The chemical problem at this site was one of mixed company. Greasy strand residues sat beside acids and bases of both signs, and the surrounding loops offered polar groups and exposed backbone. A binder therefore had to cover hydrophobic surface while placing each charge next to its opposite. The target was an oxidoreductase molybdopterin-binding domain-containing protein, and the binder was a 63-residue miniprotein. All the structures, and every gain, loss or tie described here, were computed estimates rather than measurements.

Target sequence: MYPANFPHTDFRLPAIAPGIHKILFMPLLLLFTMTSWATTNQDTTQRITTTVVVKGLVAHPLVLDINNINQLKVVTGHHLNIVGATGDIKKTFDSYKGISLKSILDSAVITIGHPKEKGKYYIIVKGSDGYTSLYSWNDIYNNPTGEHVFLLFEENGKPIMKDGRFVMICSNDKITGPRHVKWVESIEVAKLP
Starting binder: MRSRDELAEARASHLIEIAGILRMIRRLIADGEATPSIIRQLLRALRREMRGLAEVEREERRR

Predicted structure:
């Protein structure tokens, strides 16, 4: 099936792009070494996320990372408790830094078809481990709660590493743990039927 | 000029970022959600991190 006239194929590249082999070979070599390294460290680093994809019913899908996240309005806060379902404090931060979910959604621009159906729109926040929390459009745009939903990238003045790079929290929940999403990988806008 | 410890931290950070971007691309393709806009943004981030790693390696060779 293969043409028999290629037994001596001389793979010569045009002089136009003398560096293309090096550019293509370098990323492939890095990919190979990265997969070996990642396999060795997969117990903990498999969950760590470095980008947050904003997708779904939005006009402008976004990829947020540590390099571009401060292009949105950064919020600084103090004295955040992660409160478990039984009321126990699981973790406390003296300070935190992040951006509001509202600012993210304002940048992505939710595509609402009929204004009377705003209440059918919701936001799915998911971590790399599959843990998921939800917010309604009304939670974000028609409730004081919308001022208290943050995608965090710093805790106590330091980048978030073990649970990071990004954590979602609703700081005014009475019990904050259930909507505490670690290793955030996506924010998706969807609509109920 | 970054110290040896700072270069080691930067290398680890770039490698973690690169691995995370590649996992996200793979996941989006597998889920059928690899749209051109999102993939372009992820590839831009990947190129940035690879350039950062190359700079760390150059600085390490100078030391």
């Amino acid at each position: 099936m293969y043409p028999a006239n290629f037994p001596h194929t001389d793979f010569r590249l045009p002089a136009i792009a003398p560096g293309i082999h090096k550019i293509l070979f370098m990323p492939l070599l890095l990919l190979f070494t990265m997969t070996s390294w990642a396999t060795t460290n997969q117990d903990t680093t498999q969950r760590i996320t470095t980008t947050v994809v904003v997708k779904g019913l939005v006009a402008h899908p976004l990829v947020l990372d540590i390099n571009n996240i401060n292009q949105l309005k950064v919020v600084t806060g103090h004295h955040l408790n992660i409160v478990g379902a039984t009321g126990d404090i699981k973790k406390t931060f003296d300070s935190y830094k992040g951006i509001s979910l509202k600012s993210i959604l304002d940048s992505a621009v939710i595509t609402i078809g009929h204004p009377k159906e705003k209440g059918k729109y919701y936001i799915i926040v998911k971590g790399s481990d599959g843990y998921t929390s939800l917010y309604s459009w009304n939670d974000i745009y028609n409730n004081p709660t919308g001022e208290h939903v943050f995608l965090l990238f710093e805790e106590n003045g330091k980048p978030i590493m073990k649970d990071g790079r990004f954590v979602m929290i609703c700081s005014n929940d009475k019990i904050t743990g259930p909507r505490h999403v670690k290793w955030v990988e996506s924010i998706e806008v969807a609509k109920l039927p | 000029m970054r110290s040896r410890d700072e270069l080691a931290e930067a290398r680890a950070s770039h490698l973690i970022e690169i691995a995370g971007i590649l996992r996200m691309i793979r996941r989006l393709i597998a889920d059928g959600e690899a749209t051109p806009s999102i993939i372009r943004q992820l590839l831009r981030a990947l190129r940035r991190e690879m350039r950062g790693l190359a700079e760390v390696e150059r600085e390490e060779r100078r030391r």

In the starting model, binder helix 1 ran past the target's T50, R165 and E185. Helix 2 covered the target's V53, L62 and V63, and the loop between the helices reached the target's K55. This was the first baseline.

The first variant made four swaps in helix 2: I to T at position 38, Q to H at 41, L to G at 42 and A to P at 45. Predicted binding was far weaker, so the baseline stood. Before, I38 had packed against the target's V53 and P61, L42 against its T51 and V63, and Q41 had hydrogen-bonded to the backbone of its P61 and V63. The model gave no trustworthy placement afterward. Losing greasy bulk at 38 and 42 may have contributed, but the four swaps could not be separated.

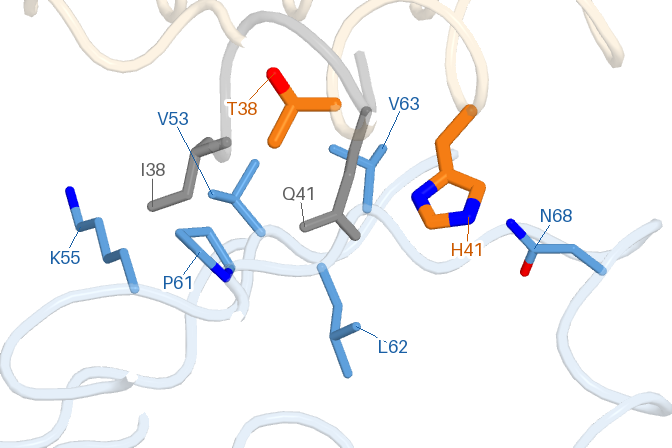
Q41H and I38T, with the old side chains in gray, the new ones in orange and target residues, including V53, P61, L62 and V63, in blue. The close-ups each come from a single predicted structure, whose polar contacts are dashed; the description keeps to bonds found in a majority of the models.

The second variant combined E to N at position 17, R to I at 23, L to A at 28 and L to I at 53. Computed binding went down by a large margin, and the baseline was kept. E17, in helix 1, had packed on the target's T50 and formed a salt bridge with its R165. N17 kept only hydrogen bonds there, one from its own backbone to T50 and one to R165. R23 had hydrogen-bonded to the backbone of the target's I48, which isoleucine's nonpolar side chain could not do. The pose also shifted, so the blame stayed shared.

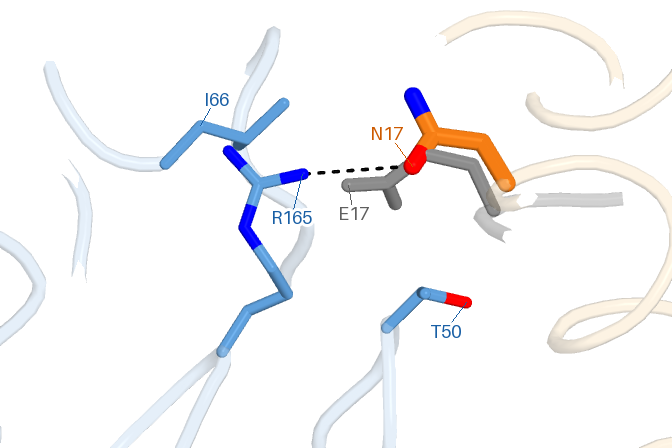
E17N beside the target's T50, I66 and R165.

Next came L to M at position 15, A to L at 19, L to P at 42 and L to Q at 53. The modelled interaction got much weaker, and the baseline did not change. Only L42 had made steady target contact, packing on T51 and V63. No reliable pose came back, so the new contacts could not be read. Proline fits poorly inside a helix, which may have hurt at 42, though three other swaps came with it.

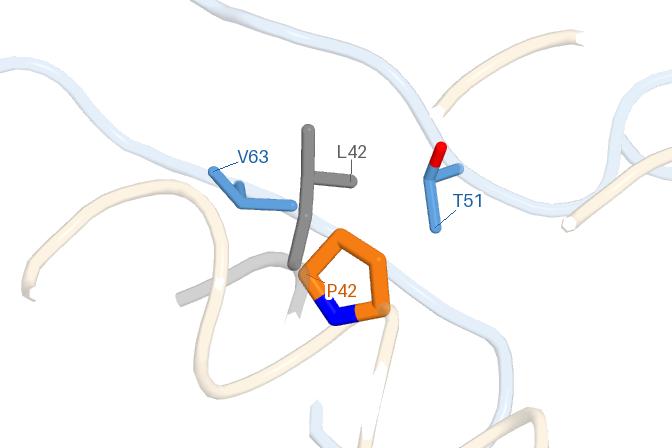
L42P beside the target's T51 and V63.

A single swap followed: E to Y at position 17. Predicted affinity fell, though less drastically than in the earlier variants, and E17 stayed in the baseline. The tyrosine still packed on the target's T50 and also lay against its R165, but the salt bridge to R165 was gone and the pose moved. The likely cost was the lost negative charge, which the ring's extra contact did not repay.

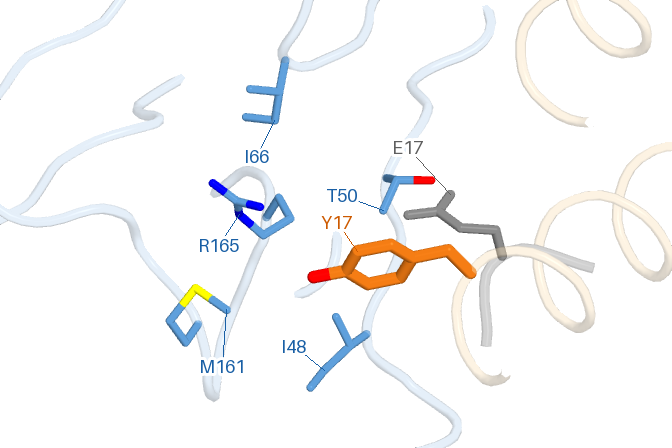
E17Y beside the target's I48, T50, I66, M161 and R165.

M to E at position 50, in helix 2, was also tried alone. It was predicted to be tolerated, with binding about level, and was not carried forward. Neither side chain made a steady target contact, which probably explains why a change from greasy to charged mattered so little.

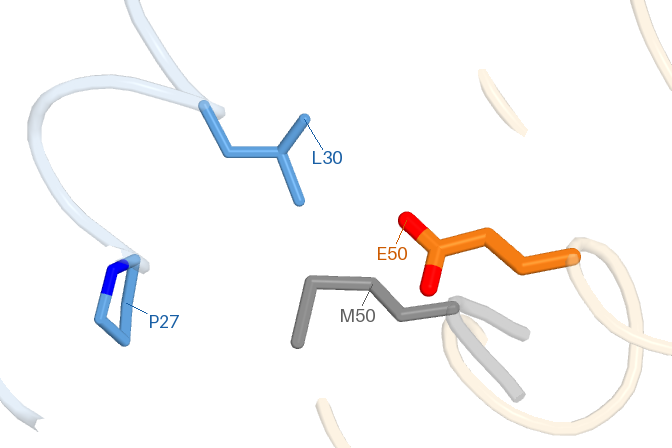
M50E, with the target's P27 and L30 drawn.

Another variant joined A to I at position 12, S to E at 13, I to L at 29 and E to D at 33. Computed binding hardly moved, and the baseline was retained. Positions 12 and 29 had no steady contact before or after, and residue 13 only grazed the target's R165 either way. In the loop, D33 kept the salt bridge to the target's K55 and was no longer close to the like-charged E188. Conserving the negative charge may have helped keep the result level, despite a shifted pose.

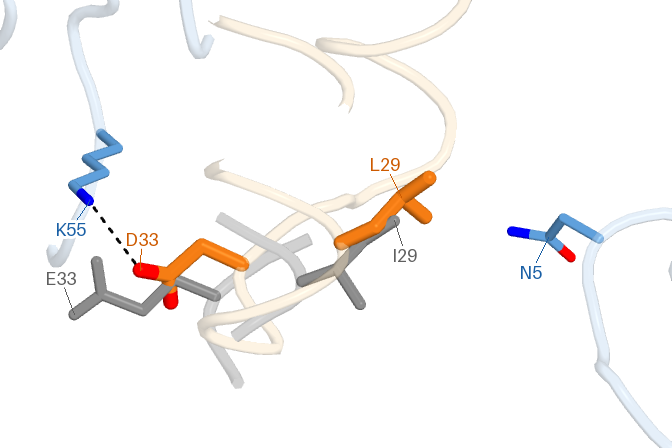
E33D and I29L, with the target's N5 and K55 drawn.

At position 41, Q to R was tested by itself. The predicted binding was far weaker, and Q41 remained. This glutamine had packed on the target's L62 and V63 while hydrogen-bonding to the backbone of P61 and V63. With arginine, the model found no dependable pose. A longer, charged side chain probably suited this largely greasy patch badly.

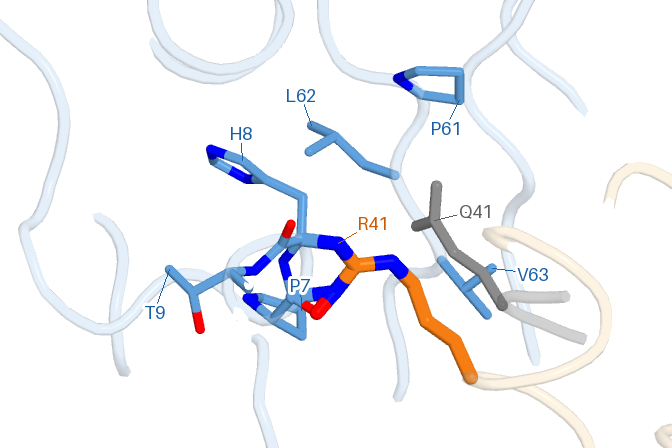
Q41R beside target residues including P61, L62 and V63.

Then came L to P at position 22, in the middle of helix 1. It was predicted to be severely damaging, and L22 stayed. Leucine had packed on the target's L31, while proline held no steady contact. Elsewhere, E17 lost its salt bridge to the target's R165 and R23 its hydrogen bond to the backbone of I48. New contacts from S13, E17 and E33 did not make up for this. A proline-disturbed helix would fit such widespread changes.

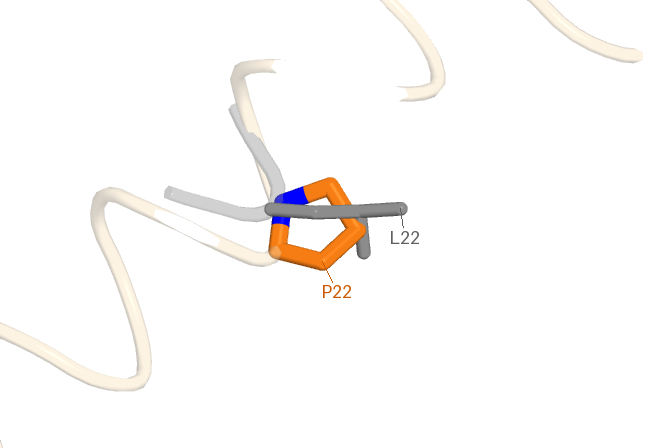
L22P, with the old binder laid onto the new pose and no target residue close enough to be drawn.

The following variant brought in larger side chains: E to Y at position 17, G to L at 20, E to W at 33 and S to W at 37. Predicted affinity dropped sharply, leaving the baseline as it was. E17 had paired with the target's R165 and E33 with its K55, and neither replacement carried a charge. G20 and S37 had only brushed the target's T50 and P61. The new pose was too uncertain to interpret. E17Y had already been unfavorable alone, but the rest of the drop could not be divided up.

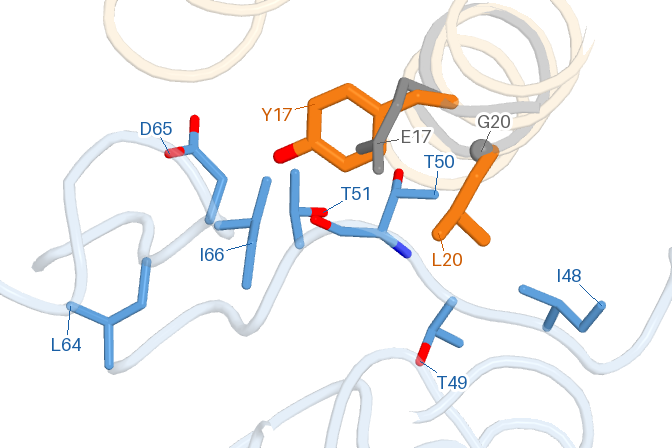
E17Y and G20L, with the variant laid onto the earlier design's pose near target residues including T50, D65 and I66.

R to K at position 27, in helix 1, was a conservative swap. Predicted binding was stronger, and K27 entered the baseline. Both side chains formed a salt bridge with the target's E185, but lysine also packed against that residue. Keeping the positive charge while gaining this contact may explain the improvement.

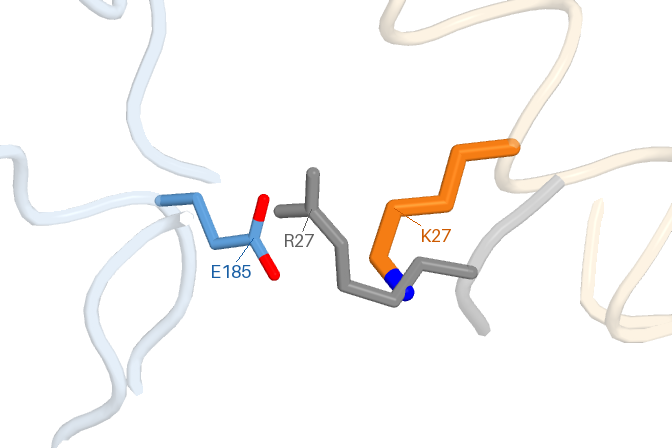
R27K beside the target's E185.

On this new baseline, A to L was tried at position 45, in helix 2. The modelled interaction was about as strong as before, so A45 stayed for the time being. Alanine had only grazed the target's D65, whereas leucine packed on D65 and V63. In exchange, L42 lost its packing on the target's T51, and the binder's E17 and E49 came close to the like-charged D65. The added greasy contact was probably offset by these changes.

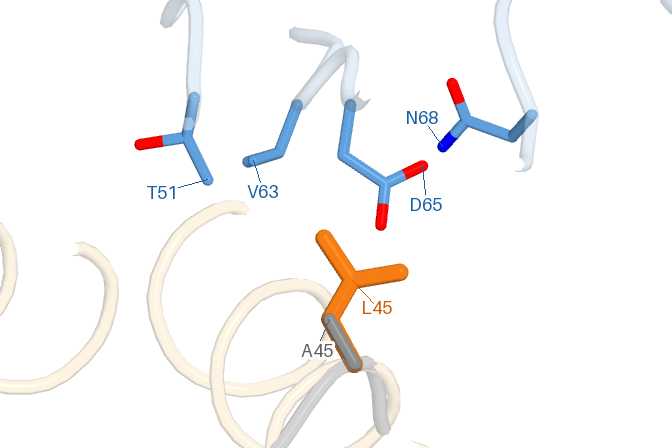
A45L beside the target's T51, V63, D65 and N68.

I to R at position 29, in helix 1, came next, again alone. Computed binding was essentially unchanged, and the baseline kept isoleucine. Neither residue steadily touched the target, so there was probably little at this position to gain or lose, even though the pose shifted.

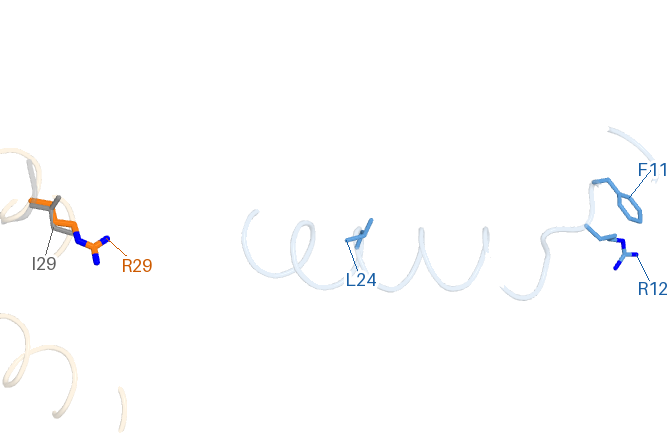
I29R, with the target's F11, R12 and L24 drawn.

Another variant put together I to Y at position 16, I to D at 29, Q to Y at 41 and L to W at 46. Its modelled interaction was far weaker, and the baseline held. Y16 gained packing on the target's I48 and T50 and a hydrogen bond to the backbone of I48. Y41 packed on V63 and D65 and hydrogen-bonded to D65 and N68, but the glutamine's bonds to the backbone of P61 and V63 were gone. The binder's E17 also lost its salt bridge to R165. New aromatic contacts evidently did not compensate, though no single swap could be blamed.

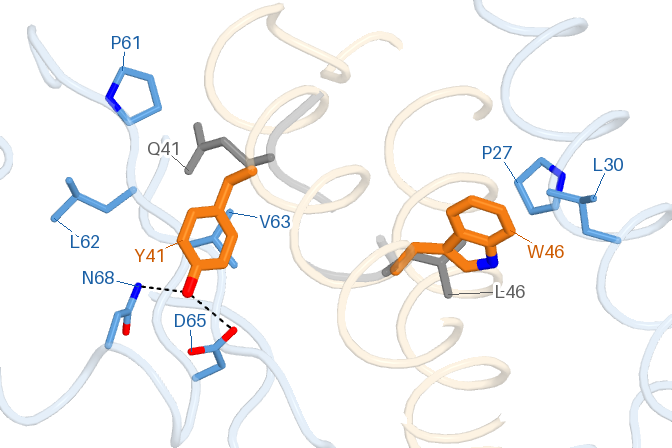
Q41Y and L46W, with target residues including L62, V63, D65 and N68 drawn.

The next combination was K to E at position 27, I to Y at 29, A to Q at 30 and L to K at 43. Predicted binding was much weaker, and K27 was retained. The last three positions made no steady target contact before or after. At 27, however, a salt bridge with the target's E185 gave way to two negative charges side by side. That repulsion was the likeliest contributor, although the swaps were not tested apart.

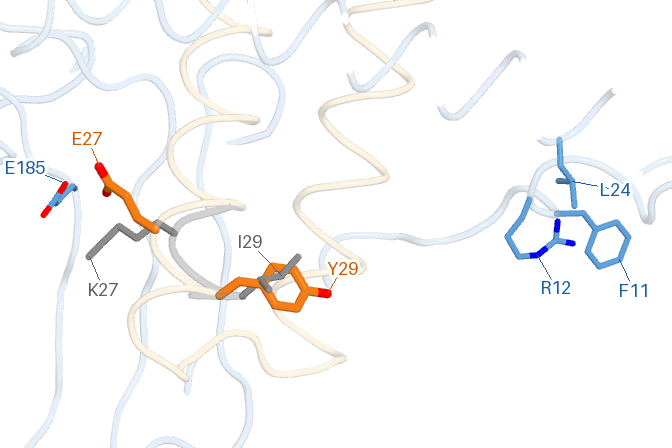
K27E and I29Y, with the target's F11, R12, L24 and E185 drawn.

The last variant combined S to E at position 13, E to Q at 17, I to R at 29 and A to L at 45. Together they were predicted to be advantageous, and all four joined K27 in the baseline. E13 took over the salt bridge to the target's R165, while Q17 kept its packing on T50. L45 packed on V63 and D65. There were costs: L42 lost contact with T51, R48 lost its packing on N67, and E49 came near the like-charged D65. I29R and A45L had each been neutral alone, so the gain may have come from moving the acid from 17 to 13, or from the combination. No variant separated these.

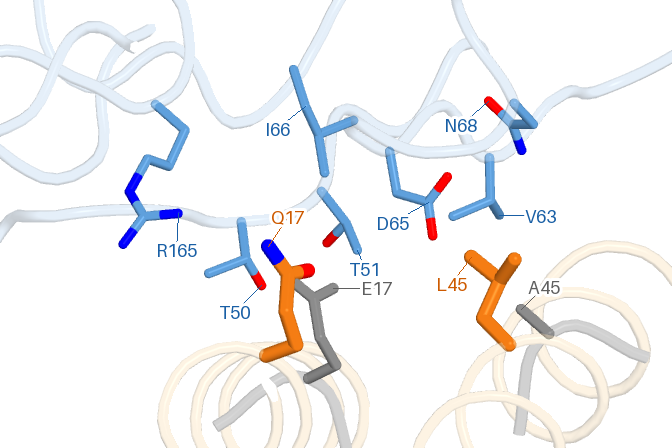
E17Q and A45L beside target residues including T50, V63, D65 and R165.

That last variant was the overall best, with predicted binding far stronger than the starting design's. It carried S13E, E17Q, R27K, I29R and A45L.

Final binder: MRSRDELAEARAEHLIQIAGILRMIRKLRADGEATPSIIRQLLRLLRREMRGLAEVEREERRR

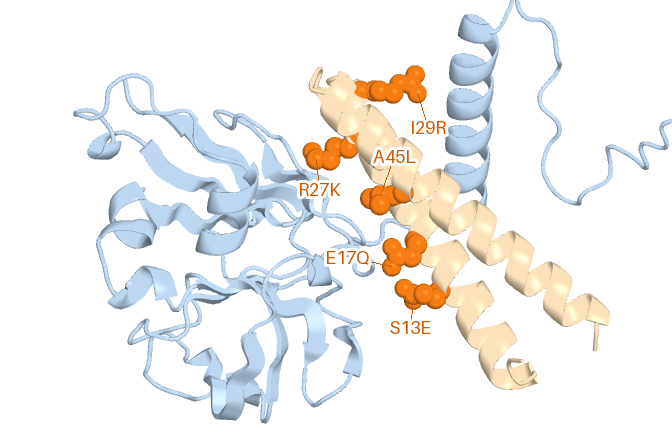
The whole final complex, with the target in pale blue, the binder in pale orange and the side chains that differ from the start as orange spheres.

What the predictions favored was a greasy core with well-matched charges around it. Position 27 wanted a positive charge facing the target's E185, with lysine ahead of arginine; glutamate there appeared only in a much weaker combination. The target's R165 seemed to want an acid, from 17 in the start or from 13 in the final design. Position 17 itself suited a polar side chain that packed on T50, and tyrosine was unfavorable. In the loop, an acid at 33 matched K55, with aspartate apparently tolerated.

On helix 2, glutamine at 41 was the clearest requirement, since arginine alone was severely damaging and histidine and tyrosine appeared only in losing groups. Leucine at 42 and isoleucine at 38 covered the greasy strands, but their replacements were never tested alone. Leucine was acceptable at 45. Positions 29 and 50, away from steady contact, tolerated single changes. The things to avoid were proline within the helices, most clearly at 22, and negative charge facing E185. Extra contacts bought by giving up a matched charge or a backbone hydrogen bond also did poorly.